The binder covers a mostly helical surface of its target, a DUF3806 domain-containing protein from Corynebacterium. The site includes a helix bearing several aspartates, a short loop and a hydrophobic patch. The binder is a nanobody, and all structures and binding effects described here are computed, not measured.

Target sequence: MENSDAPRILALADDEREWLAARLTAAAKAGLLADQEALIDSFDGSRDDWHARPLGERGSAAMLVNIYGAAFGQLLSEEFDLEWCVVEREGTDQIGLYGAAGRLVFFPLQTVAQRWEDPAQRSLADLLAQARESLRAVQGEG

Starting nanobody: QVQLVETGGGLVQPGGSLRLSCTASGFTIEYHSMTWYRQAPGKQRELVAVIDPLSVIINYTDSVRGRFTISRDNTKNMVYLQMNSLKPEDTAVYYCNVGRGNSWGQGTQVTVSS

Modelled complex:
Amino acid sequence: MENSDAPRILALADDEREWLAARLTAAAKAGLLADQEALIDSFDGSRDDWHARPLGERGSAAMLVNIYGAAFGQLLSEEFDLEWCVVEREGTDQIGLYGAAGRLVFFPLQTVAQRWEDPAQRSLADLLAQARESLRAVQGEG
Amino acid sequence: QVQLVETGGGLVQPGGSLRLSCTASGFTIEYHSMTWYRQAPGKQRELVAVIDPLSVIINYTDSVRGRFTISRDNTKNMVYLQMNSLKPEDTAVYYCNVGRGNSWGQGTQVTVSS
Repeated sequence: MENSDAPRILALADDEREWLAARLTAAAKAGLLADQEALIDSFDGSRDDWHARPLGERGSAAMLVNIYGAAFGQLLSEEFDLEWCVVEREGTDQIGLYGAAGRLVFFPLQTVAQRWEDPAQRSLADLLAQARESLRAVQGEG
Repeated sequence: QVQLVETGGGLVQPGGSLRLSCTASGFTIEYHSMTWYRQAPGKQRELVAVIDPLSVIINYTDSVRGRFTISRDNTKNMVYLQMNSLKPEDTAVYYCNVGRGNSWGQGTQVTVSS
């Protein structure tokens, strides 16, 4: 038996590519892919506004959060030469980023979704800085 | 300072239409959810519509759904409320707001009466 705990890296299926492309298109129209301050400010503002509303006055944030997660991932993918992929592990598939010949797997959608729900309401700027620090450390271990 | 100025209200017959405008100054609306509220005499202020910065989350109170449309123009720093098929129960002062802001403008009066 080989050690099979390692995740499999798969190409995006057609529906996953279309799903991601739609989110990236929306992010681009809003200027989030070209300007990280726009991404940070839009995320922080949207999250704070959404959580400030009473529960009966909120709508689902899932699509909006995934747009921010896609933008966050795209910015890092371009900066660190990562590729969008599907990561398969234990019967589950998740869209993520892959690089460093398999040594690096990162899940921007889940990471940003967790920040959306952070009770401390910490800025996306801090998350971006943390992600960059981690990615630089992995890539420096050549 | 944050300032929101509502315009476009007036007197209209039932079934009529009005378009409200909200002009923001002292900040850019680009990164904020924007809301319309209304307050009829003797009633609490109620949410009418909300639009997020990306125009992805658009929510309406049930009594206006299908009749009112919220929109935004970030380049003009403006938010709009198109109100169609107006009813007497829509009579109120209408306010726009940014998130949980404590600054309220004077609002714009909408009166629907035959």

Residues are numbered sequentially along each chain, not by an antibody scheme, and belong to the nanobody unless marked as the target's.

## Mutant 1: position 50

How does Val50→Gln change affinity for the target?

Result: It is predicted to lower it. Val50, in CDR2, rests against target Arg53, whereas the glutamine mutant has no reliable placement on the target. A longer, polar side chain may fit this spot poorly. The starting design stays.

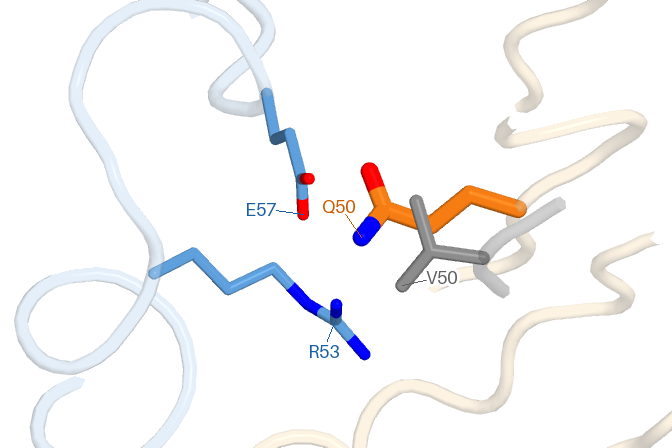
Val50→Gln near target Arg53 and Glu57, with the old side chain gray, the new one orange and target residues blue. In every panel, a dashed line is a polar contact in that particular model; the text counts only contacts that most of the models share.

## Mutant 2: positions 28 and 57

With Thr28→Lys + Ile57→Asp, is binding tightened or loosened?

Result: Greatly tightened, by prediction. Ile57, in CDR2, lies against target Ala61 and Leu64. Aspartate instead contacts target Ser60, Ala61 and Met63 and hydrogen-bonds to the backbone of target Ala62, Met63 and Leu64. These three begin a helix, where exposed NH groups suit a carboxylate, so Asp57 probably caps it.

In CDR1, Tyr31 and His32 gain hydrogen bonds to target Ser46 and Asp49 respectively, while Ser33 loses its packing on the latter. Position 28 makes no lasting contact before or after, so aspartate is the likelier cause, though it is not tested alone. Both mutations carry forward.

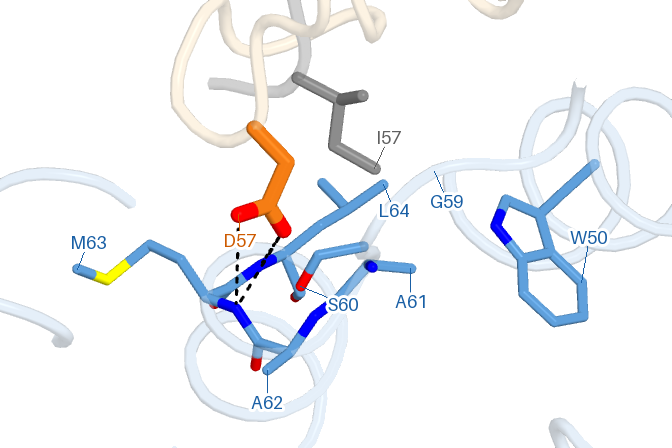
Ile57→Asp with target Ser60, Ala61, Ala62, Met63 and Leu64.

## Mutant 3: position 100

Briefly: Arg100→Lys and binding?

Result: A predicted improvement. In the best design so far, Arg100 of CDR3 contacts target Asp48 and Asp49, forming a salt bridge with the former. Lysine keeps the charge but lies against target Ala52. The contacts do not explain the gain. Lys100 is kept.

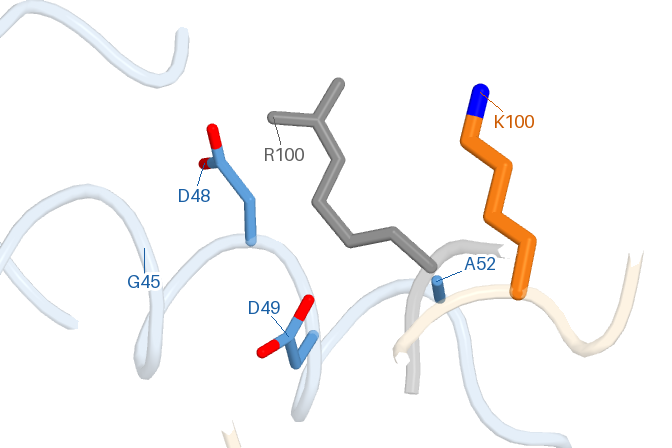
Arg100→Lys with target Asp48, Asp49 and Ala52.

## Mutant 4: position 54

How does Leu54→Ala change affinity?

Result: Computed affinity falls sharply. Leu54, in CDR2, sits on the hydrophobic patch of target Ala30, Leu64 and Ile67. With alanine no convincing complex emerges, probably because a methyl group cannot fill that space. Leucine stays.

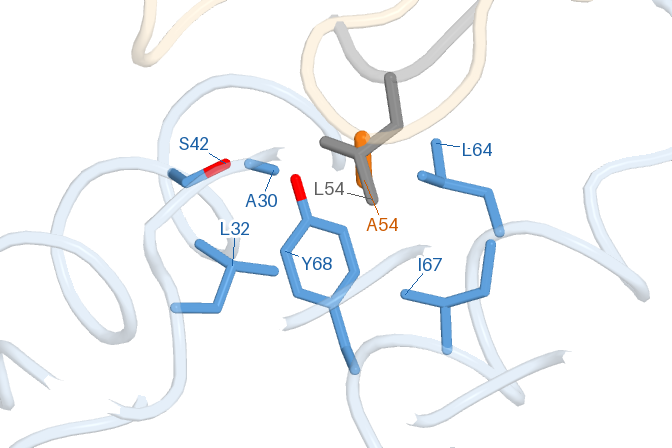
Leu54→Ala with target Ala30, Leu64 and Ile67.

## Mutant 5: position 31

Does Tyr31→Leu tighten or loosen binding?

Result: It loosens modelled binding considerably. Tyr31 lies along target Ala38, Asp41 and Ser42 and shares a backbone hydrogen bond with target Ser46. Leucine only grazes this helix, and hydrogen bonds from His32 to target Asp49 and framework Tyr37 to target Glu57 disappear. The broad ring seems to seat CDR1 better, and it is retained.

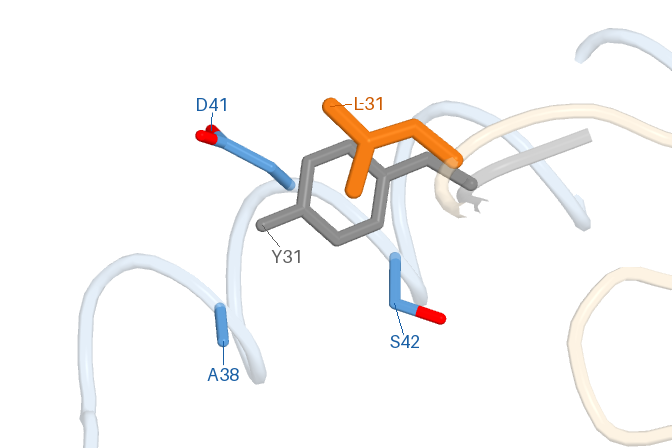
Tyr31→Leu with target Ala38, Asp41 and Ser42.

## Mutant 6: position 100

In short, what does Lys100→Ser do to binding?

Result: No clear effect is predicted. Lysine's contact with target Ala52 gives way to hydrogen bonds with target Asp49, perhaps an even trade. A positive charge appears unnecessary here, but the best design so far keeps lysine.

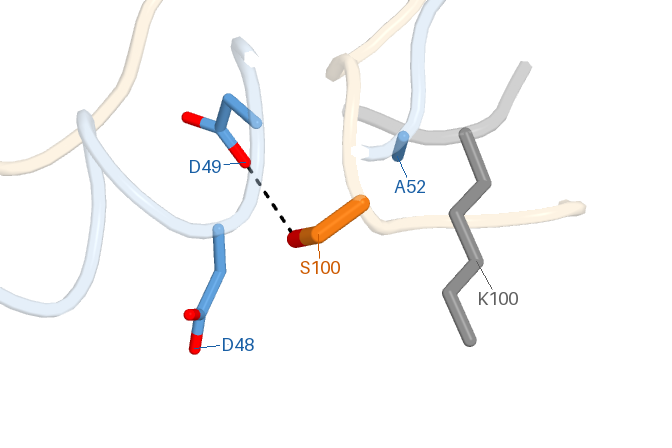
Lys100→Ser with target Asp48, Asp49 and Ala52.

## Mutant 7: position 50

What happens to affinity with Val50→Ile?

Result: A large drop is predicted. Isoleucine still meets target Arg53, and Leu54 gains target Leu32 and Tyr68. However, Asp57 loses contact with target Ser60 and Ala61 and its hydrogen bond to target Ala62. One extra carbon may be enough to shift CDR2 and disturb the cap. Valine stays.

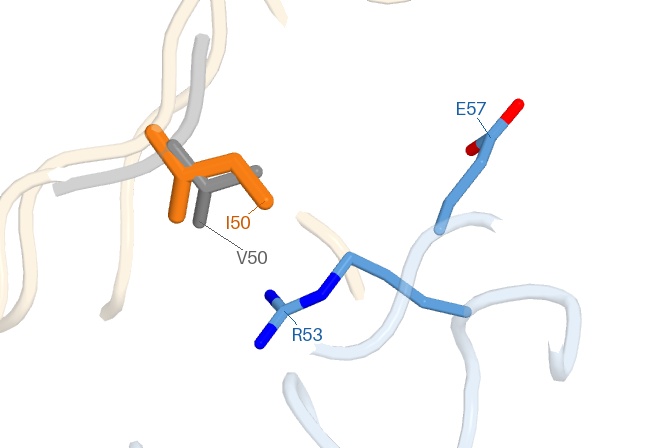
Val50→Ile with target Arg53 and Glu57.

## Mutant 8: positions 54 and 57

With Leu54→Tyr + Asp57→Leu, is binding tighter or looser?

Result: Much looser, as computed. The mutant finds no dependable binding position. Leucine's side chain cannot replace aspartate's hydrogen bonds to the target backbone, and tyrosine may crowd the hydrophobic patch, but their effects cannot be separated. Neither is kept.

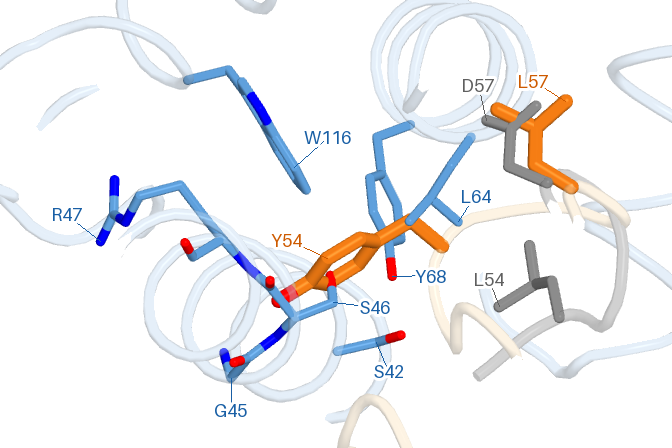
Leu54→Tyr + Asp57→Leu laid onto the earlier design's pose, with target Ser42, Ser46, Leu64 and Tyr68.

## Mutant 9: position 59

Briefly: Asn59→Thr and binding?

Result: Little change is expected. Asn59, in CDR2, rests on target Gly59, while threonine only brushes target Gly59 and Ser60. Leu54 also picks up target Leu32. The weakened loop contact seems minor or compensated. Asparagine remains.

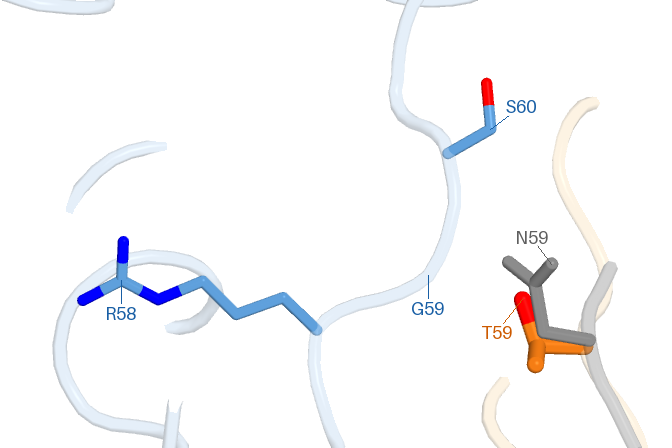
Asn59→Thr with target Arg58, Gly59 and Ser60.

## Mutant 10: position 53

How does Pro53→Ala change affinity?

Result: It greatly lowers predicted affinity. Pro53 presses against target Ser46, whereas alanine skims target Ser42, Ser46 and Tyr68. Leu54 gains target Leu32 and Tyr68, but Val56 loses target Leu64, and Asp57 loses target Ser60 and Ala61. Proline's rigid ring plausibly holds CDR2 in shape, and it stays.

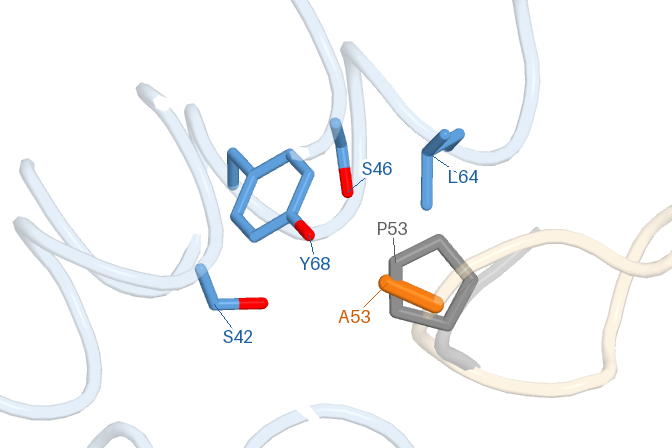
Pro53→Ala with target Ser42, Ser46, Leu64 and Tyr68.

## Mutant 11: position 29

With Ile29→Phe, is binding tightened or loosened?

Result: Tightened, according to the prediction. Neither side chain makes lasting contact with the target, but nearby His32 now reaches target Gly45. Phenylalanine may act indirectly, by adjusting how CDR1 packs within the nanobody. This mutant becomes the best design so far.

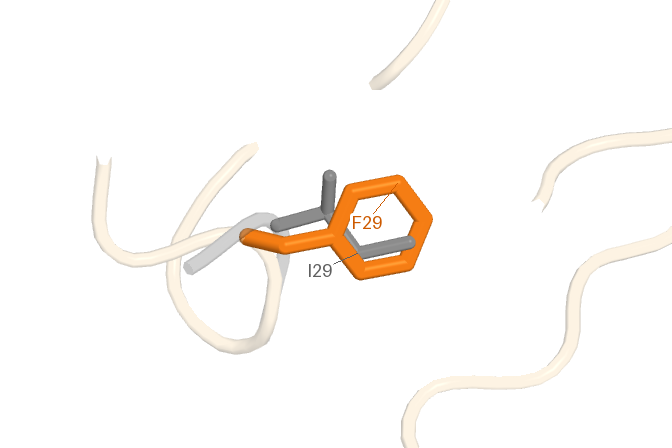
Ile29→Phe, with no target residue close enough to be drawn.

## Mutant 12: position 33

In short, what does Ser33→His do to binding?

Result: Computed binding is about the same. Histidine preserves serine's backbone hydrogen bond to target Asp49 and adds packing on target Ser46, Asp49 and Arg53. Meanwhile Val50 loses target Arg53, and Asn59 loses a hydrogen bond to target Ser60. Gains and losses may cancel. Serine stays.

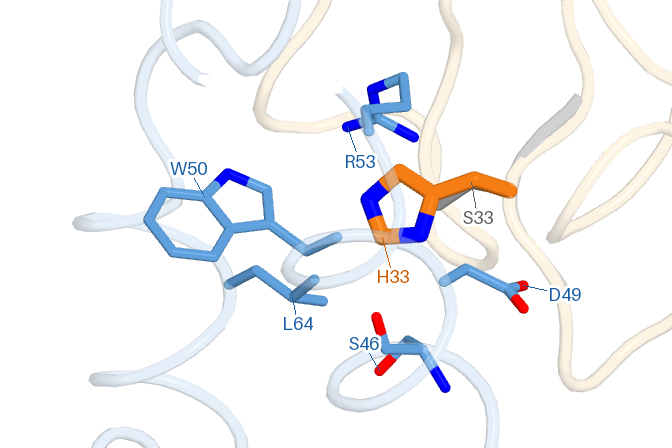
Ser33→His with target Ser46, Asp49 and Arg53.

## Mutant 13: position 56

What happens to affinity with Val56→Tyr?

Result: It is expected to fall. Val56, in CDR2, nestles against target Met63, Leu64 and Ile67, and tyrosine trades target Leu64 for Ala26. Leu54 swaps target Ala30 for Tyr68 and Lys100 touches target Ala52, while Tyr31 loses its backbone hydrogen bond and His32 leaves target Gly45. The bulky ring may displace the nanobody. Valine is retained.

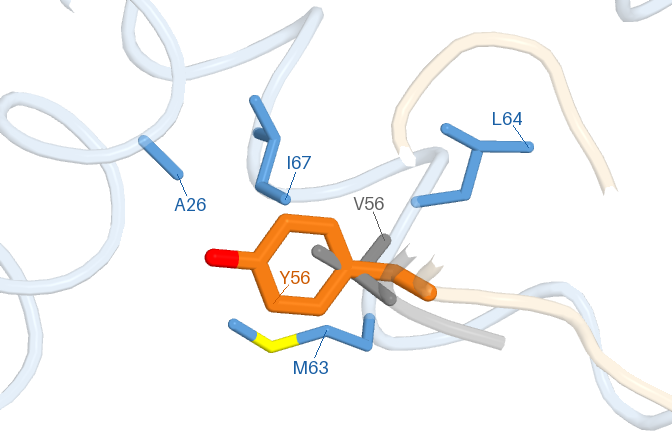
Val56→Tyr with target Ala26, Met63, Leu64 and Ile67.

## Mutant 14: positions 56 and 57

Does Val56→Leu + Asp57→Trp tighten or loosen binding?

Result: It loosens predicted binding greatly. No trustworthy bound arrangement replaces valine's packing and aspartate's hydrogen bonds around target Met63 and Leu64. Tryptophan cannot cap a helix as a carboxylate does, a plausible cause, though the larger leucine may contribute. Neither carries forward.

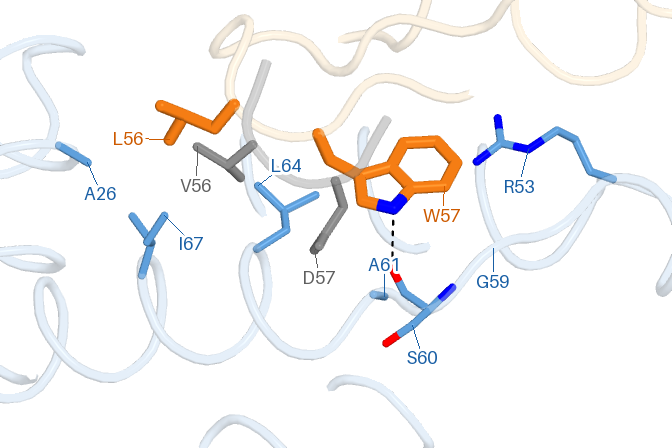
Val56→Leu + Asp57→Trp with target Ser60, Ala61, Leu64 and Ile67.

## Mutant 15: position 59

Briefly: Asn59→Gly and binding?

Result: Essentially no modelled effect. Glycine gives up asparagine's contact with target Gly59 and its hydrogen bond to the backbone of target Ser60, and Val50 loses target Arg53. Like the threonine mutant, this suggests that position 59 contributes little. Asparagine stays.

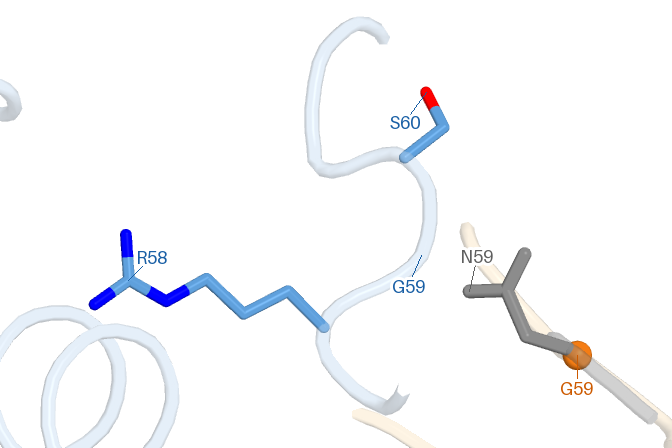
Asn59→Gly with target Arg58, Gly59 and Ser60.

## Mutant 16: positions 31 and 57

How does Tyr31→Gln + Asp57→Asn change affinity?

Result: Predicted affinity drops steeply. Of tyrosine's partners, glutamine retains only target Asp41. Asparagine, shaped like aspartate but uncharged, bonds to the backbone of target Ser60 instead of the helix tip. Ser33 and Lys100 gain packing, while His32, Leu54 and Asn59 lose some. The missing ring, the missing charge or both could be responsible. Neither mutation is kept.

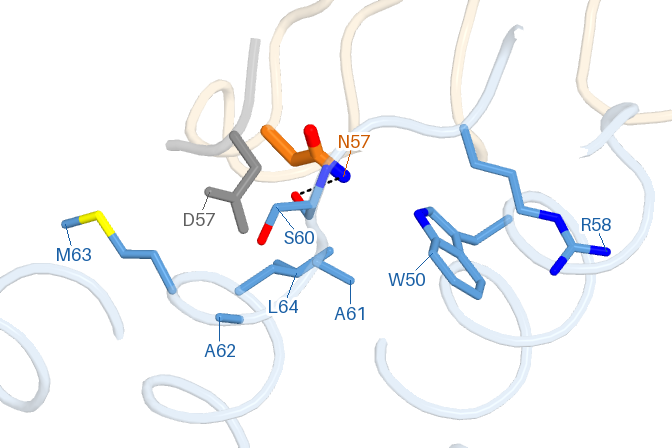
Asp57→Asn with target Ser60, Ala62, Met63 and Leu64.

## Mutant 17: position 99

With Gly99→Asp, is binding tighter or looser?

Result: Far looser, by prediction. Gly99, in CDR3, lies just within reach of target Asp49 and Ala52, and the aspartate mutant cannot be placed reliably. Repulsion from target Asp49, crowding or lost backbone flexibility could explain this. Glycine stays.

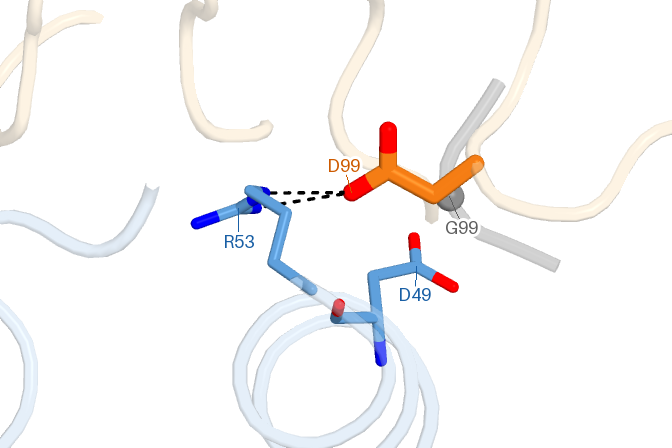
Gly99→Asp with target Asp49 and Arg53.

## What this target wants

The best design overall carries Thr28→Lys + Ile29→Phe + Ile57→Asp + Arg100→Lys. It is predicted to bind far better than the start, with a confidently modelled interface.

Final nanobody: QVQLVETGGGLVQPGGSLRLSCTASGFKFEYHSMTWYRQAPGKQRELVAVIDPLSVDINYTDSVRGRFTISRDNTKNMVYLQMNSLKPEDTAVYYCNVGKGNSWGQGTQVTVSS

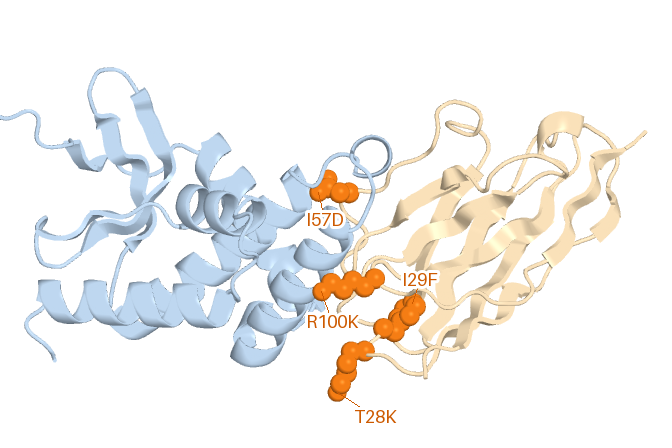
The final complex, with the target pale blue, the nanobody pale orange and side chains that differ from the start as orange spheres.

The predictions favor an interface carried by CDR2 and CDR1. In CDR2, they favor aspartate at 57 to cap the helix beginning at target Ala62, aliphatic Leu54 and Val56 on the patch around target Leu64 and Ile67, rigid Pro53 and compact Val50. In CDR1, they favor aromatic Tyr31 along the acidic helix, with His32 and the Ser33 backbone hydrogen-bonding to target Asp49, and Phe29 perhaps supporting the loop.

Other positions look more tolerant: histidine is accepted at 33, threonine or glycine at 59, and serine at 100, where lysine outperforms arginine.

The predictions argue against enlarging Val50, shrinking Leu54, adding a bulky ring at 56, removing the ring of Tyr31 or Pro53, and placing aspartate at 99. Every mutant that replaces Asp57 also fares much worse, although each carries a second mutation.